Side-chain replacements in a minibinder against a Caulobacter plasmid stabilization protein

Target sequence: MRRIRFSRRAKLDLIGIGDWIAKDRPCAARRFVEALVERTAGLSDNPELGPARPIYGAGIRGLSFPPYIILYRFSDLDVFIERVIHGARLPKNIR

Starting binder: GWRRLLLFFIDVMEGSILSEEEIREEAREGKKEYVEGLREILEKLKRLENRIPEEQREFYERAIEIMEEVLKER

Here is the predicted structure of the unmutated complex.
């Protein structure tokens, strides 16, 4: 099993997502973002769960959590959550 | 707020270097601000226990114990 790590940018992405939802539904915002974080735990023992998405960068995979995509890479020891982006965003926004 | 509680959840999942006192402080703040949110995070952490690498297991289990202790405080 691999350790899950979140980049600083991914943490800011999650806060921004929660802030967006919280404008109307504060309780739903927290639960949505927590469910998204919980979803990443499955990558610990199955890091290839998300399909390869090289358009976002070499070694990048994407795990769907609609309407978002969790962009990550992994090594033998770690899964690195790089970004959490809206599925409609253009690939160059993650560079 | 919820941002602090989210970051606490992530810190526990990452196996971040948090002392027992820091874990207790975050749990007490979460309880004070929104006890149901802290309970929900605790339940998520318990469900995820089997996905935690062995190297993090002692820290992870201790964090859960501390959160339970805080939730039982008067």
């Amino acid at each position: 099993m691999r350790r899950i790590r979140f980049s600083r940018r991914a943490k800011l992405d999650l806060i921004g997502i929660g802030d967006w939802i919280a404008k109307d539904r504060p309780c739903a915002a927290r639960r949505f973002v927590e469910a998204l974080v919980e979803r990443t735990a499955g990558l610990s023992d199955n890091p290839e769960l998300g399909p390869a998405r090289p358009i976002y960068g070499a070694g990048i995979r994407g795990l769907s959590f609609p309407p978002y995509i969790i962009l990550y890479r992994f090594s033998d020891l770690d899964v690195f959550i790089e970004r959490v982006i809206h599925g409609a965003r253009l690939p160059k926004n993650i560079r | 707020g919820w941002r602090r509680l989210l970051l606490f959840f992530i810190d526990v999942m990452e196996g971040s270097i948090l002392s027992e006192e820091e874990i207790r402080e975050e749990a007490r703040e979460g309880k004070k601000e929104y006890v149901e949110g802290l309970r929900e995070i605790l339940e998520k952490l318990k469900r995820l226990e089997n996905r935690i690498p062995e190297e993090q297991r002692e820290f992870y289990e201790r964090a859960i114990e501390i959160m339970e202790e805080v939730l039982k405080e008067r």

All structures and binding outcomes here come from computation, not experiment.

Trial 1. Problem: Binder Trp2 lies against target Ile15, Gly18, Asp19 and Arg30, and binder Lys44 against target Glu34 and Glu38. Is the Trp2Tyr, Lys44Arg variant predicted to bind better or worse? Solution: Better, and both replacements are kept. Tyr2 hydrogen-bonds to target Asp19 and the Ile15 backbone, while Arg44 forms salt bridges with both glutamates. Either set of polar bonds could explain the gain.

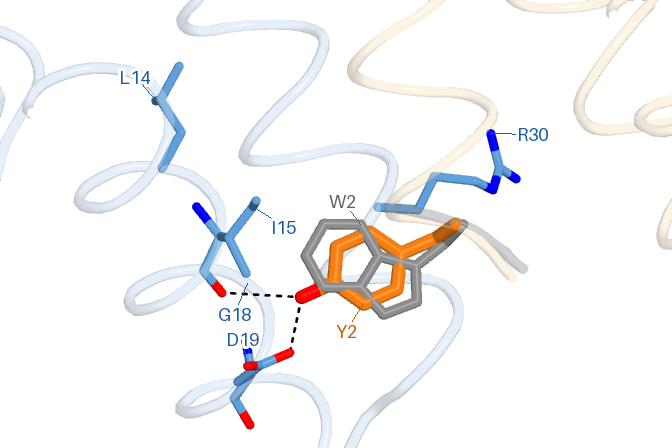
Trp2Tyr near target Ile15, Asp19 and Arg30, with the old side chain gray, the new one orange and target residues blue. In every panel, a dashed line is a polar contact in that particular model; the text goes by what most predictions agree on, which may be fewer bonds.

Trial 2. Problem: Phe9 rests on target Glu34 and Val37, Arg57 grazes target Met1, and Tyr60 has no steady contact. Are Phe9Leu, Arg57Lys and Tyr60Ala bad news for predicted binding? Solution: Yes, very. Leu9 reaches only Val37, and the other two make no lasting contact. Poorer packing is plausible, but this trial cannot separate the replacements.

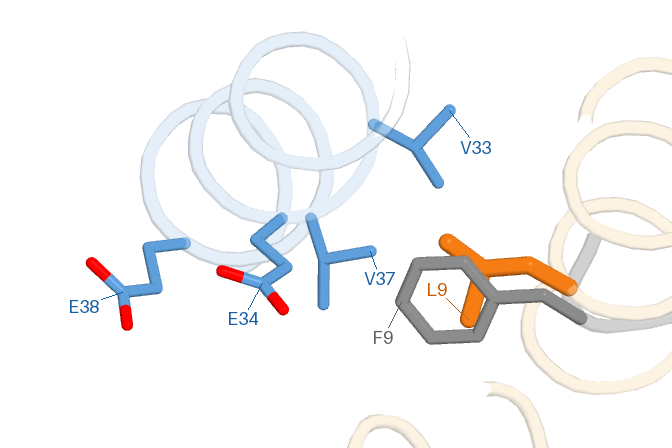
Phe9Leu near target Glu34 and Val37.

Trial 3. Problem: What is the computed verdict on Phe9Leu alone, against target Glu34 and Val37? Solution: Strongly detrimental. Leucine touches both, though binder Glu40 loses its salt bridge to target Arg31. The contacts hardly explain so large a drop; perhaps a flat ring covers this helix better.

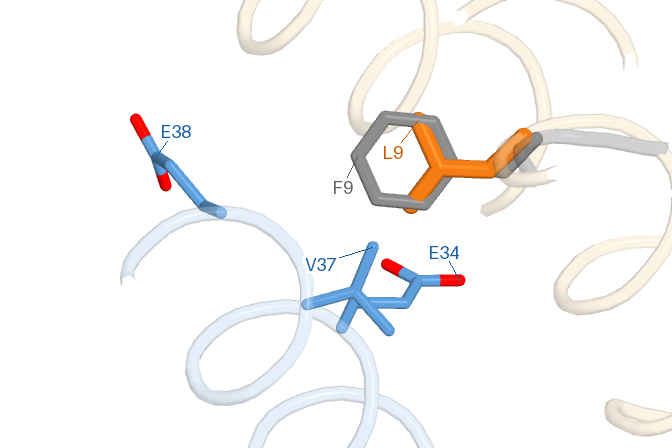
Phe9Leu beside target Glu34, Val37 and Glu38.

Trial 4. Problem: Consider Leu48Val, facing target Glu38 and Ala41. Does it raise, lower or preserve predicted binding? Solution: It raises it, and Val48 joins the best design so far. Valine keeps both contacts, and binder Phe9 now reaches target Glu38. A smaller side chain may let the helices settle closer.

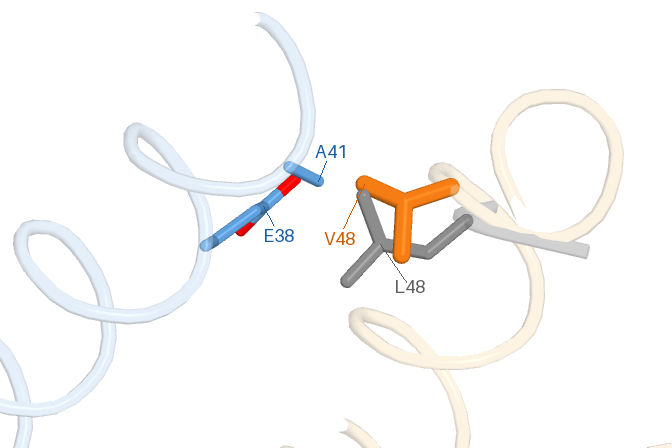
Leu48Val facing target Glu38 and Ala41.

Trial 5. Problem: Ile41 leans on target Glu34. Is Ile41Leu likely to make the binder stickier? Solution: No, predicted binding is about unchanged, and the replacement is not kept. Leucine only brushes Glu34, suggesting that this contact matters little.

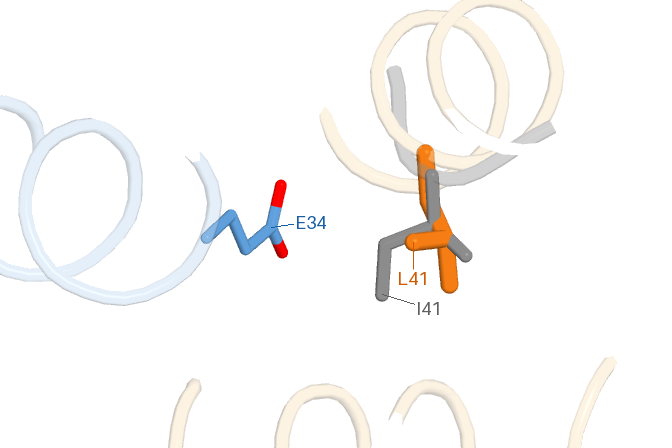
Ile41Leu beside target Glu34.

Trial 6. Problem: Phe9 covers target Glu34, Val37 and Glu38. Arg51 touches target Ala41 and Gly42, makes a backbone hydrogen bond with Ser44 and pairs with Asp45. Is Phe9Leu with Arg51Lys a predicted improvement or regression? Solution: A large regression. Leu9 retains only Val37, and Lys51 meets target Met1 instead of its former partners. Phe9Leu, damaging alone, could account for the loss.

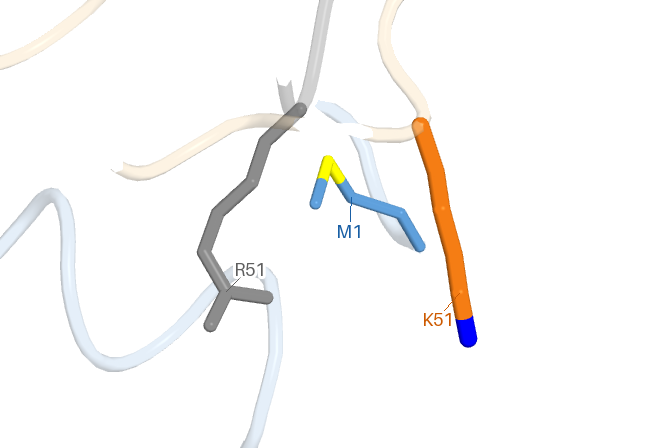
Arg51Lys near target Met1, with the old binder superimposed on the new pose.

Trial 7. Problem: Ile41 contacts target Glu34, and Gln56 target Arg3. Would Ile41Leu with Gln56Asn be predicted to bind better or worse than the best design so far? Solution: Worse. Both new side chains only skim their partners. Since Ile41Leu alone is neutral, suspicion falls on the shorter Asn56.

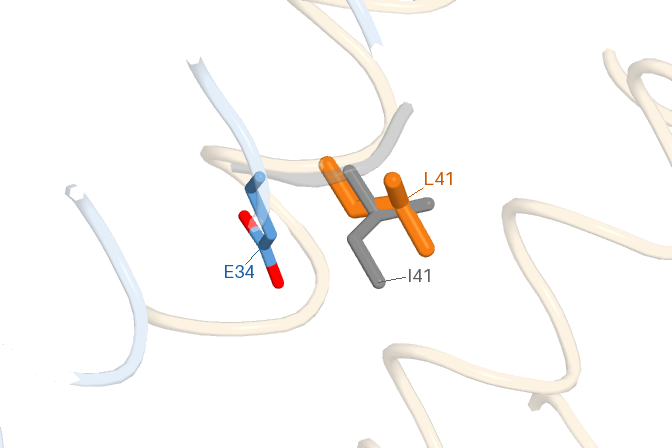
Ile41Leu next to target Glu34.

Trial 8. Problem: Met13 sits against target Val37 and Ala41. Is Met13Ala bad news for predicted binding? Solution: Yes, very. No reliable bound arrangement emerges. A methyl group probably leaves this hydrophobic patch largely unfilled.

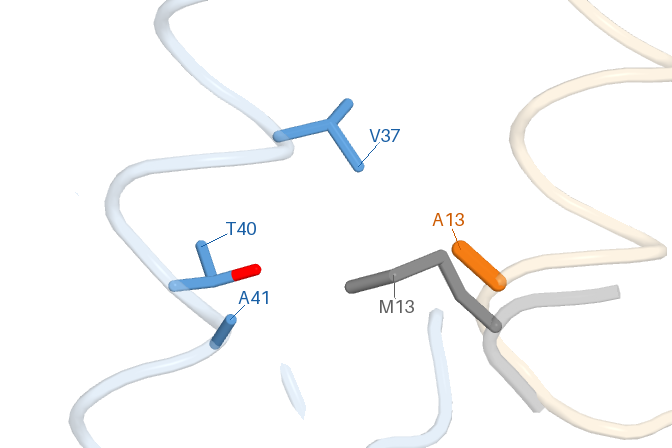
Met13Ala near target Val37, Thr40 and Ala41.

Trial 9. Problem: Phe9 spans target Glu34, Val37 and Glu38, while Glu65 has no stable contact. What is the computed verdict on Phe9Leu with Glu65Arg? Solution: Strongly detrimental, and the binder's placement becomes uncertain. Losing the ring may suffice, so Arg65 cannot be judged.

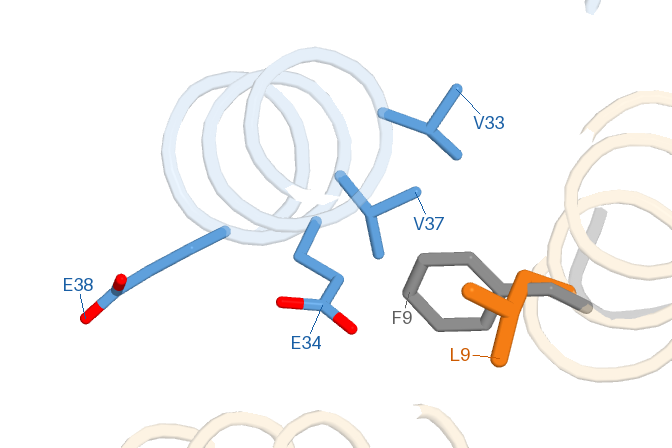
Phe9Leu near target Val33, Glu34, Val37 and Glu38.

Trial 10. Problem: Consider Met13Ala, Ile17Pro and Arg51Lys. Met13 meets target Val37 and Ala41, loop residue Ile17 has no steady partner, and Arg51 engages target Ala41, Gly42, Ser44 and Asp45. Is predicted binding raised, lowered or preserved? Solution: Sharply lowered. Ala13 and Pro17 make no lasting contact, while Lys51 keeps all those partners but Gly42. Losing methionine, harmful alone, is the likeliest cause.

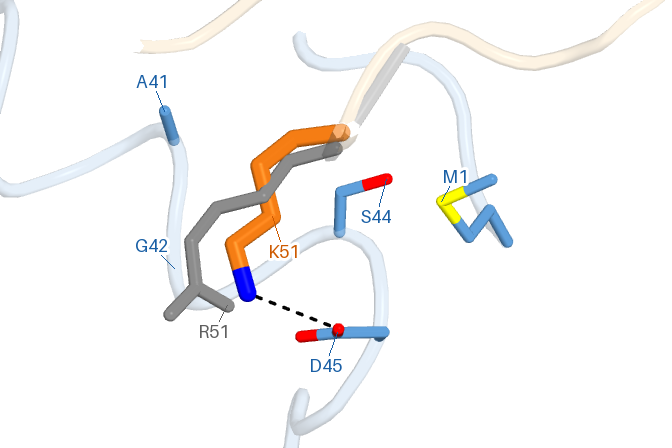
Arg51Lys near target Ala41, Ser44 and Asp45.

Trial 11. Problem: Met13 rests on target Val37 and Ala41, and Arg47 forms a salt bridge with target Glu38. Are Met13Trp and Arg47Val likely to make the binder stickier? Solution: No, it is predicted to be far less sticky, with no dependable pose. Tryptophan may be too bulky, and valine cannot pair charges; either could be responsible.

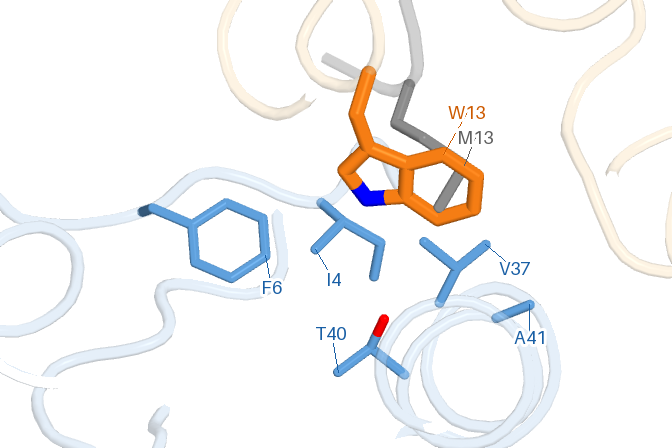
Met13Trp near target Ile4, Phe6, Val37 and Ala41.

Trial 12. Problem: Gln56 lies along target Arg3. Is Gln56Asn alone a predicted improvement or regression? Solution: A regression. Asparagine, one carbon shorter, scarcely reaches Arg3, although binder Pro53 now touches it. Reach seems to matter here.

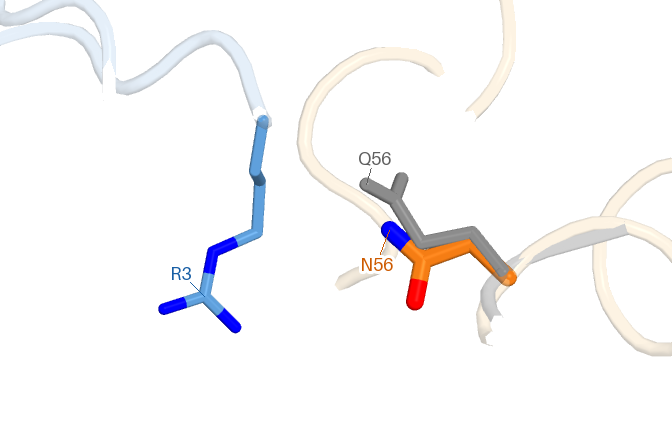
Gln56Asn beside target Arg3.

Trial 13. Problem: Val48 faces target Glu38 and Ala41. Would Val48Phe be predicted to bind better or worse? Solution: Far worse. Phe48 keeps only Ala41, and binder Phe9 also loses target Glu38. With valine ahead of leucine and phenylalanine, space here appears tight.

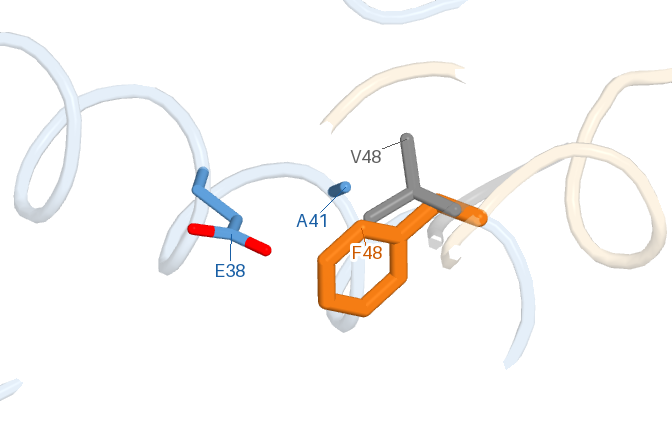
Val48Phe facing target Glu38 and Ala41.

Trial 14. Problem: Tyr34, in a binder loop, touches target Arg30. Is Tyr34Asp bad news for predicted binding? Solution: No, neither good nor bad, so tyrosine stays. Aspartate forms a salt bridge with Arg30, which may merely offset the lost ring contact.

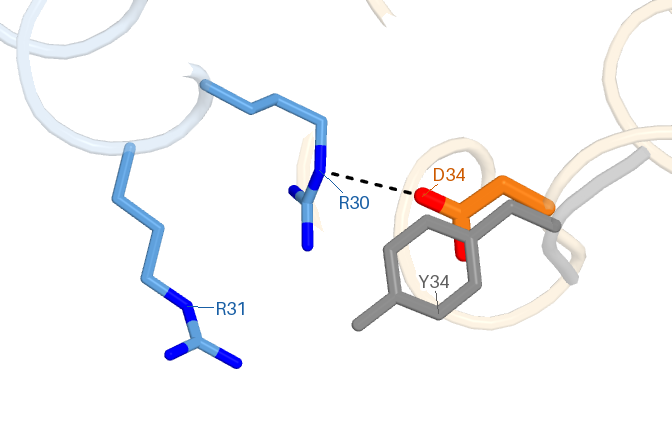
Tyr34Asp near target Arg30 and Arg31.

Trial 15. Problem: Leu5 has no steady contact, Ile41 touches target Glu34, and Arg51 engages target Ala41, Gly42, Ser44 and Asp45. What is the computed verdict on Leu5Ser, Ile41Leu and Arg51Lys? Solution: Beneficial, and all three carry forward. Ser5 hydrogen-bonds to target Arg30 and Glu34, Leu41 grazes Glu34, and Lys51 holds Ala41, Ser44 and Asp45. Binder Met13 also reaches target Ile4. Serine's new bonds are a plausible cause, though untested alone.

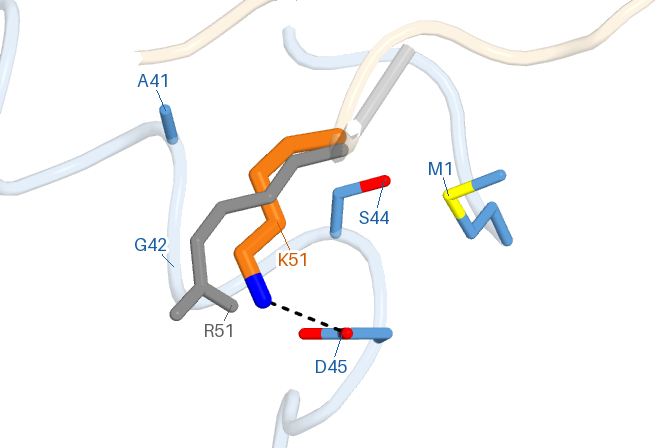
Arg51Lys beside target Ala41, Ser44 and Asp45.

Trial 16. Problem: Consider Phe9Leu, Met13Ala and Gln56Asn. Phe9 covers target Glu34, Val37 and Glu38, Met13 target Ile4, Val37 and Ala41, and Gln56 target Arg3. Is predicted binding raised, lowered or preserved? Solution: Greatly lowered, with no trustworthy complex. Each replacement hurts alone, and together they probably leave too little contact surface.

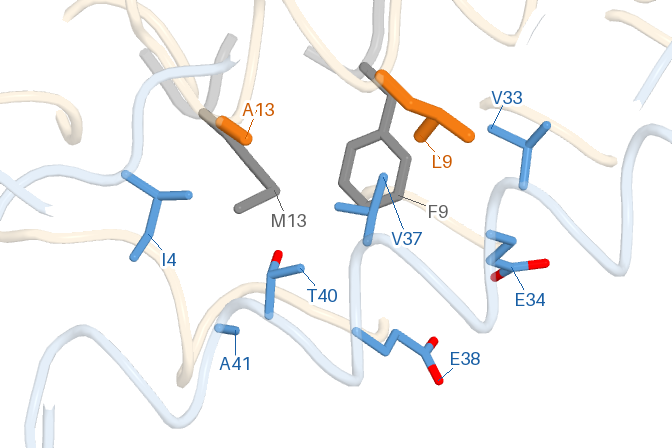
Phe9Leu and Met13Ala near target Ile4, Glu34, Val37 and Ala41.

Trial 17. Problem: Binder Arg3 touches target Ile15 and pairs with Asp19, Ser5 bonds to target Arg30 and Glu34, and Met13 covers target Ile4, Val37 and Ala41. Are Arg3Asp, Ser5Ala and Met13Arg likely to make the binder stickier? Solution: No, predicted binding falls steeply and the pose is unresolved. Charge repulsion at Asp19, a missing hydroxyl and a charge on a hydrophobic patch could each contribute.

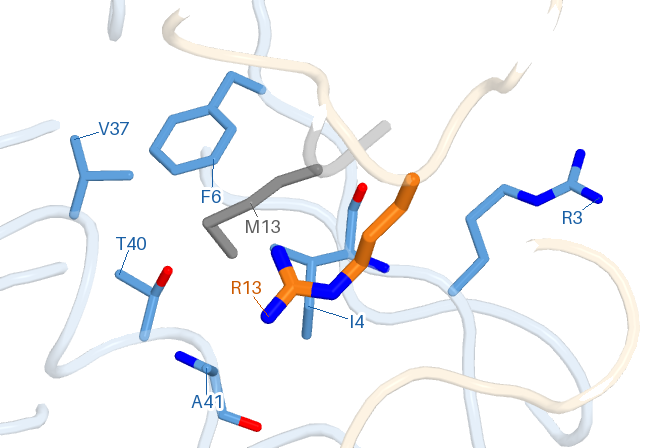
Met13Arg near target Ile4, Val37 and Ala41, with the variant superimposed on the earlier design's pose.

Trial 18. Problem: Glu14 touches target Arg5, bonds to the Phe6 backbone and pairs with Lys11. Tyr34 skims target Cys27, Arg30 and Arg31. Arg44 bridges target Glu34 and Glu38 and bonds to the Arg31 backbone. Are Glu14Asp, Tyr34Ser and Arg44Lys a predicted improvement or regression? Solution: A regression. Asp14 loses its polar bonds, and Ser34 has no steady partner. Lys44 keeps its salt bridge only with Glu34 and sits near the like-charged target Arg30. Shorter reach may explain the loss, but no replacement is isolated.

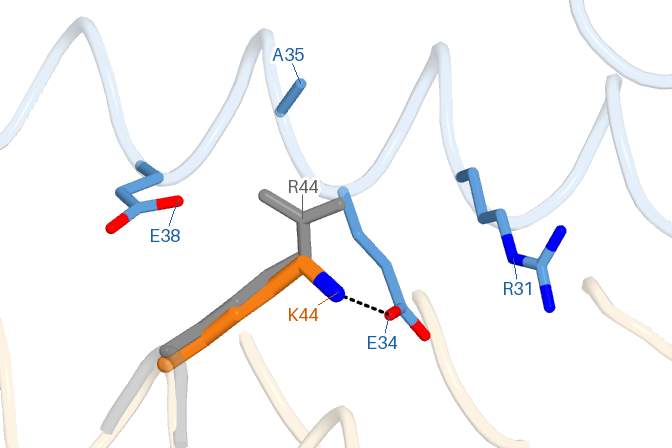
Arg44Lys near target Arg31, Glu34 and Glu38.

Trial 19. Problem: Tyr2 hydrogen-bonds to target Ile15 and Asp19, Leu6 contacts target Leu14 and Val33, and Lys51 pairs with target Asp45. Would Tyr2Trp, Leu6Ser and Lys51His be predicted to bind better or worse? Solution: Far worse, with no convincing placement. The variant gives up a hydroxyl, a hydrophobic side chain and a dependable positive charge, any of which might matter.

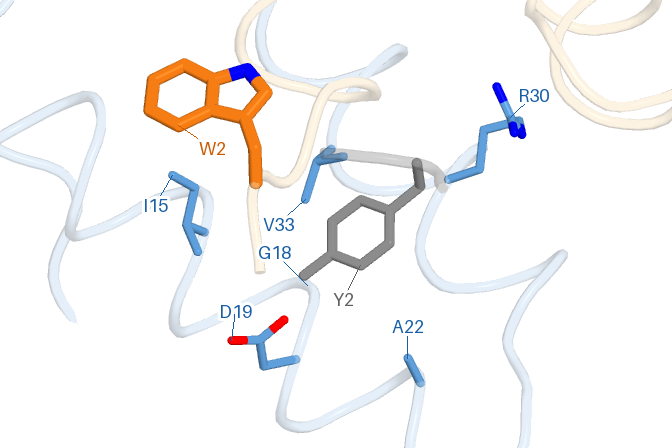
Tyr2Trp near target Ile15, Asp19 and Arg30, with the variant superimposed on the earlier design's pose.

The best design overall comes from trial 15 and carries Trp2Tyr, Leu5Ser, Ile41Leu, Lys44Arg, Leu48Val and Arg51Lys. It is predicted to bind far better than the starting binder, with a confidently modelled interface.

Final binder: GYRRSLLFFIDVMEGSILSEEEIREEAREGKKEYVEGLRELLERLKRVENKIPEEQREFYERAIEIMEEVLKER

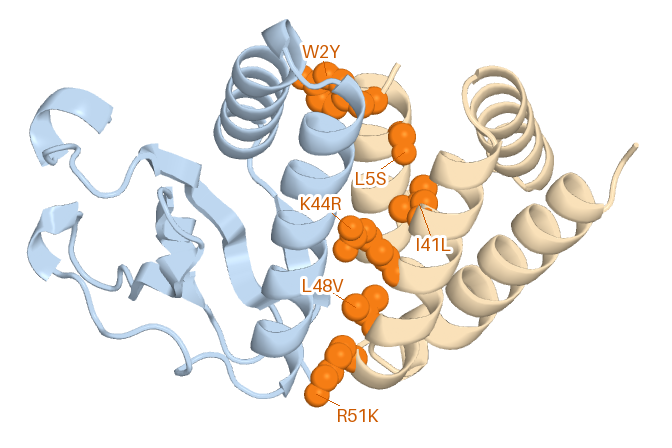
The final complex, with the target pale blue, the binder pale orange and side chains that differ from the start as orange spheres.

The predictions favor well-fitted hydrophobic side chains around target Val37 and Ala41: an aromatic Phe9, a long, flexible Met13 and a compact Val48 on the binder. Binder Leu6 and Ile10 extend this surface toward target Leu14, Val33 and Phe6. Gln56 is favored for its reach to target Arg3.

Around that core, the favored design offers polar partners, though their separate contributions are untested. Hydroxyls on Tyr2 and Ser5 bond to target Asp19, Arg30 and Glu34. Positive charges at binder positions 3, 44, 47 and 51 meet target Asp19, Glu34, Glu38 and Asp45, while Glu14 reaches target Lys11 and the Phe6 backbone. Binder positions 34 and 41 tolerate the single replacements tried. The predictions most clearly disfavor leucine at 9, alanine at 13, phenylalanine at 48 and asparagine at 56.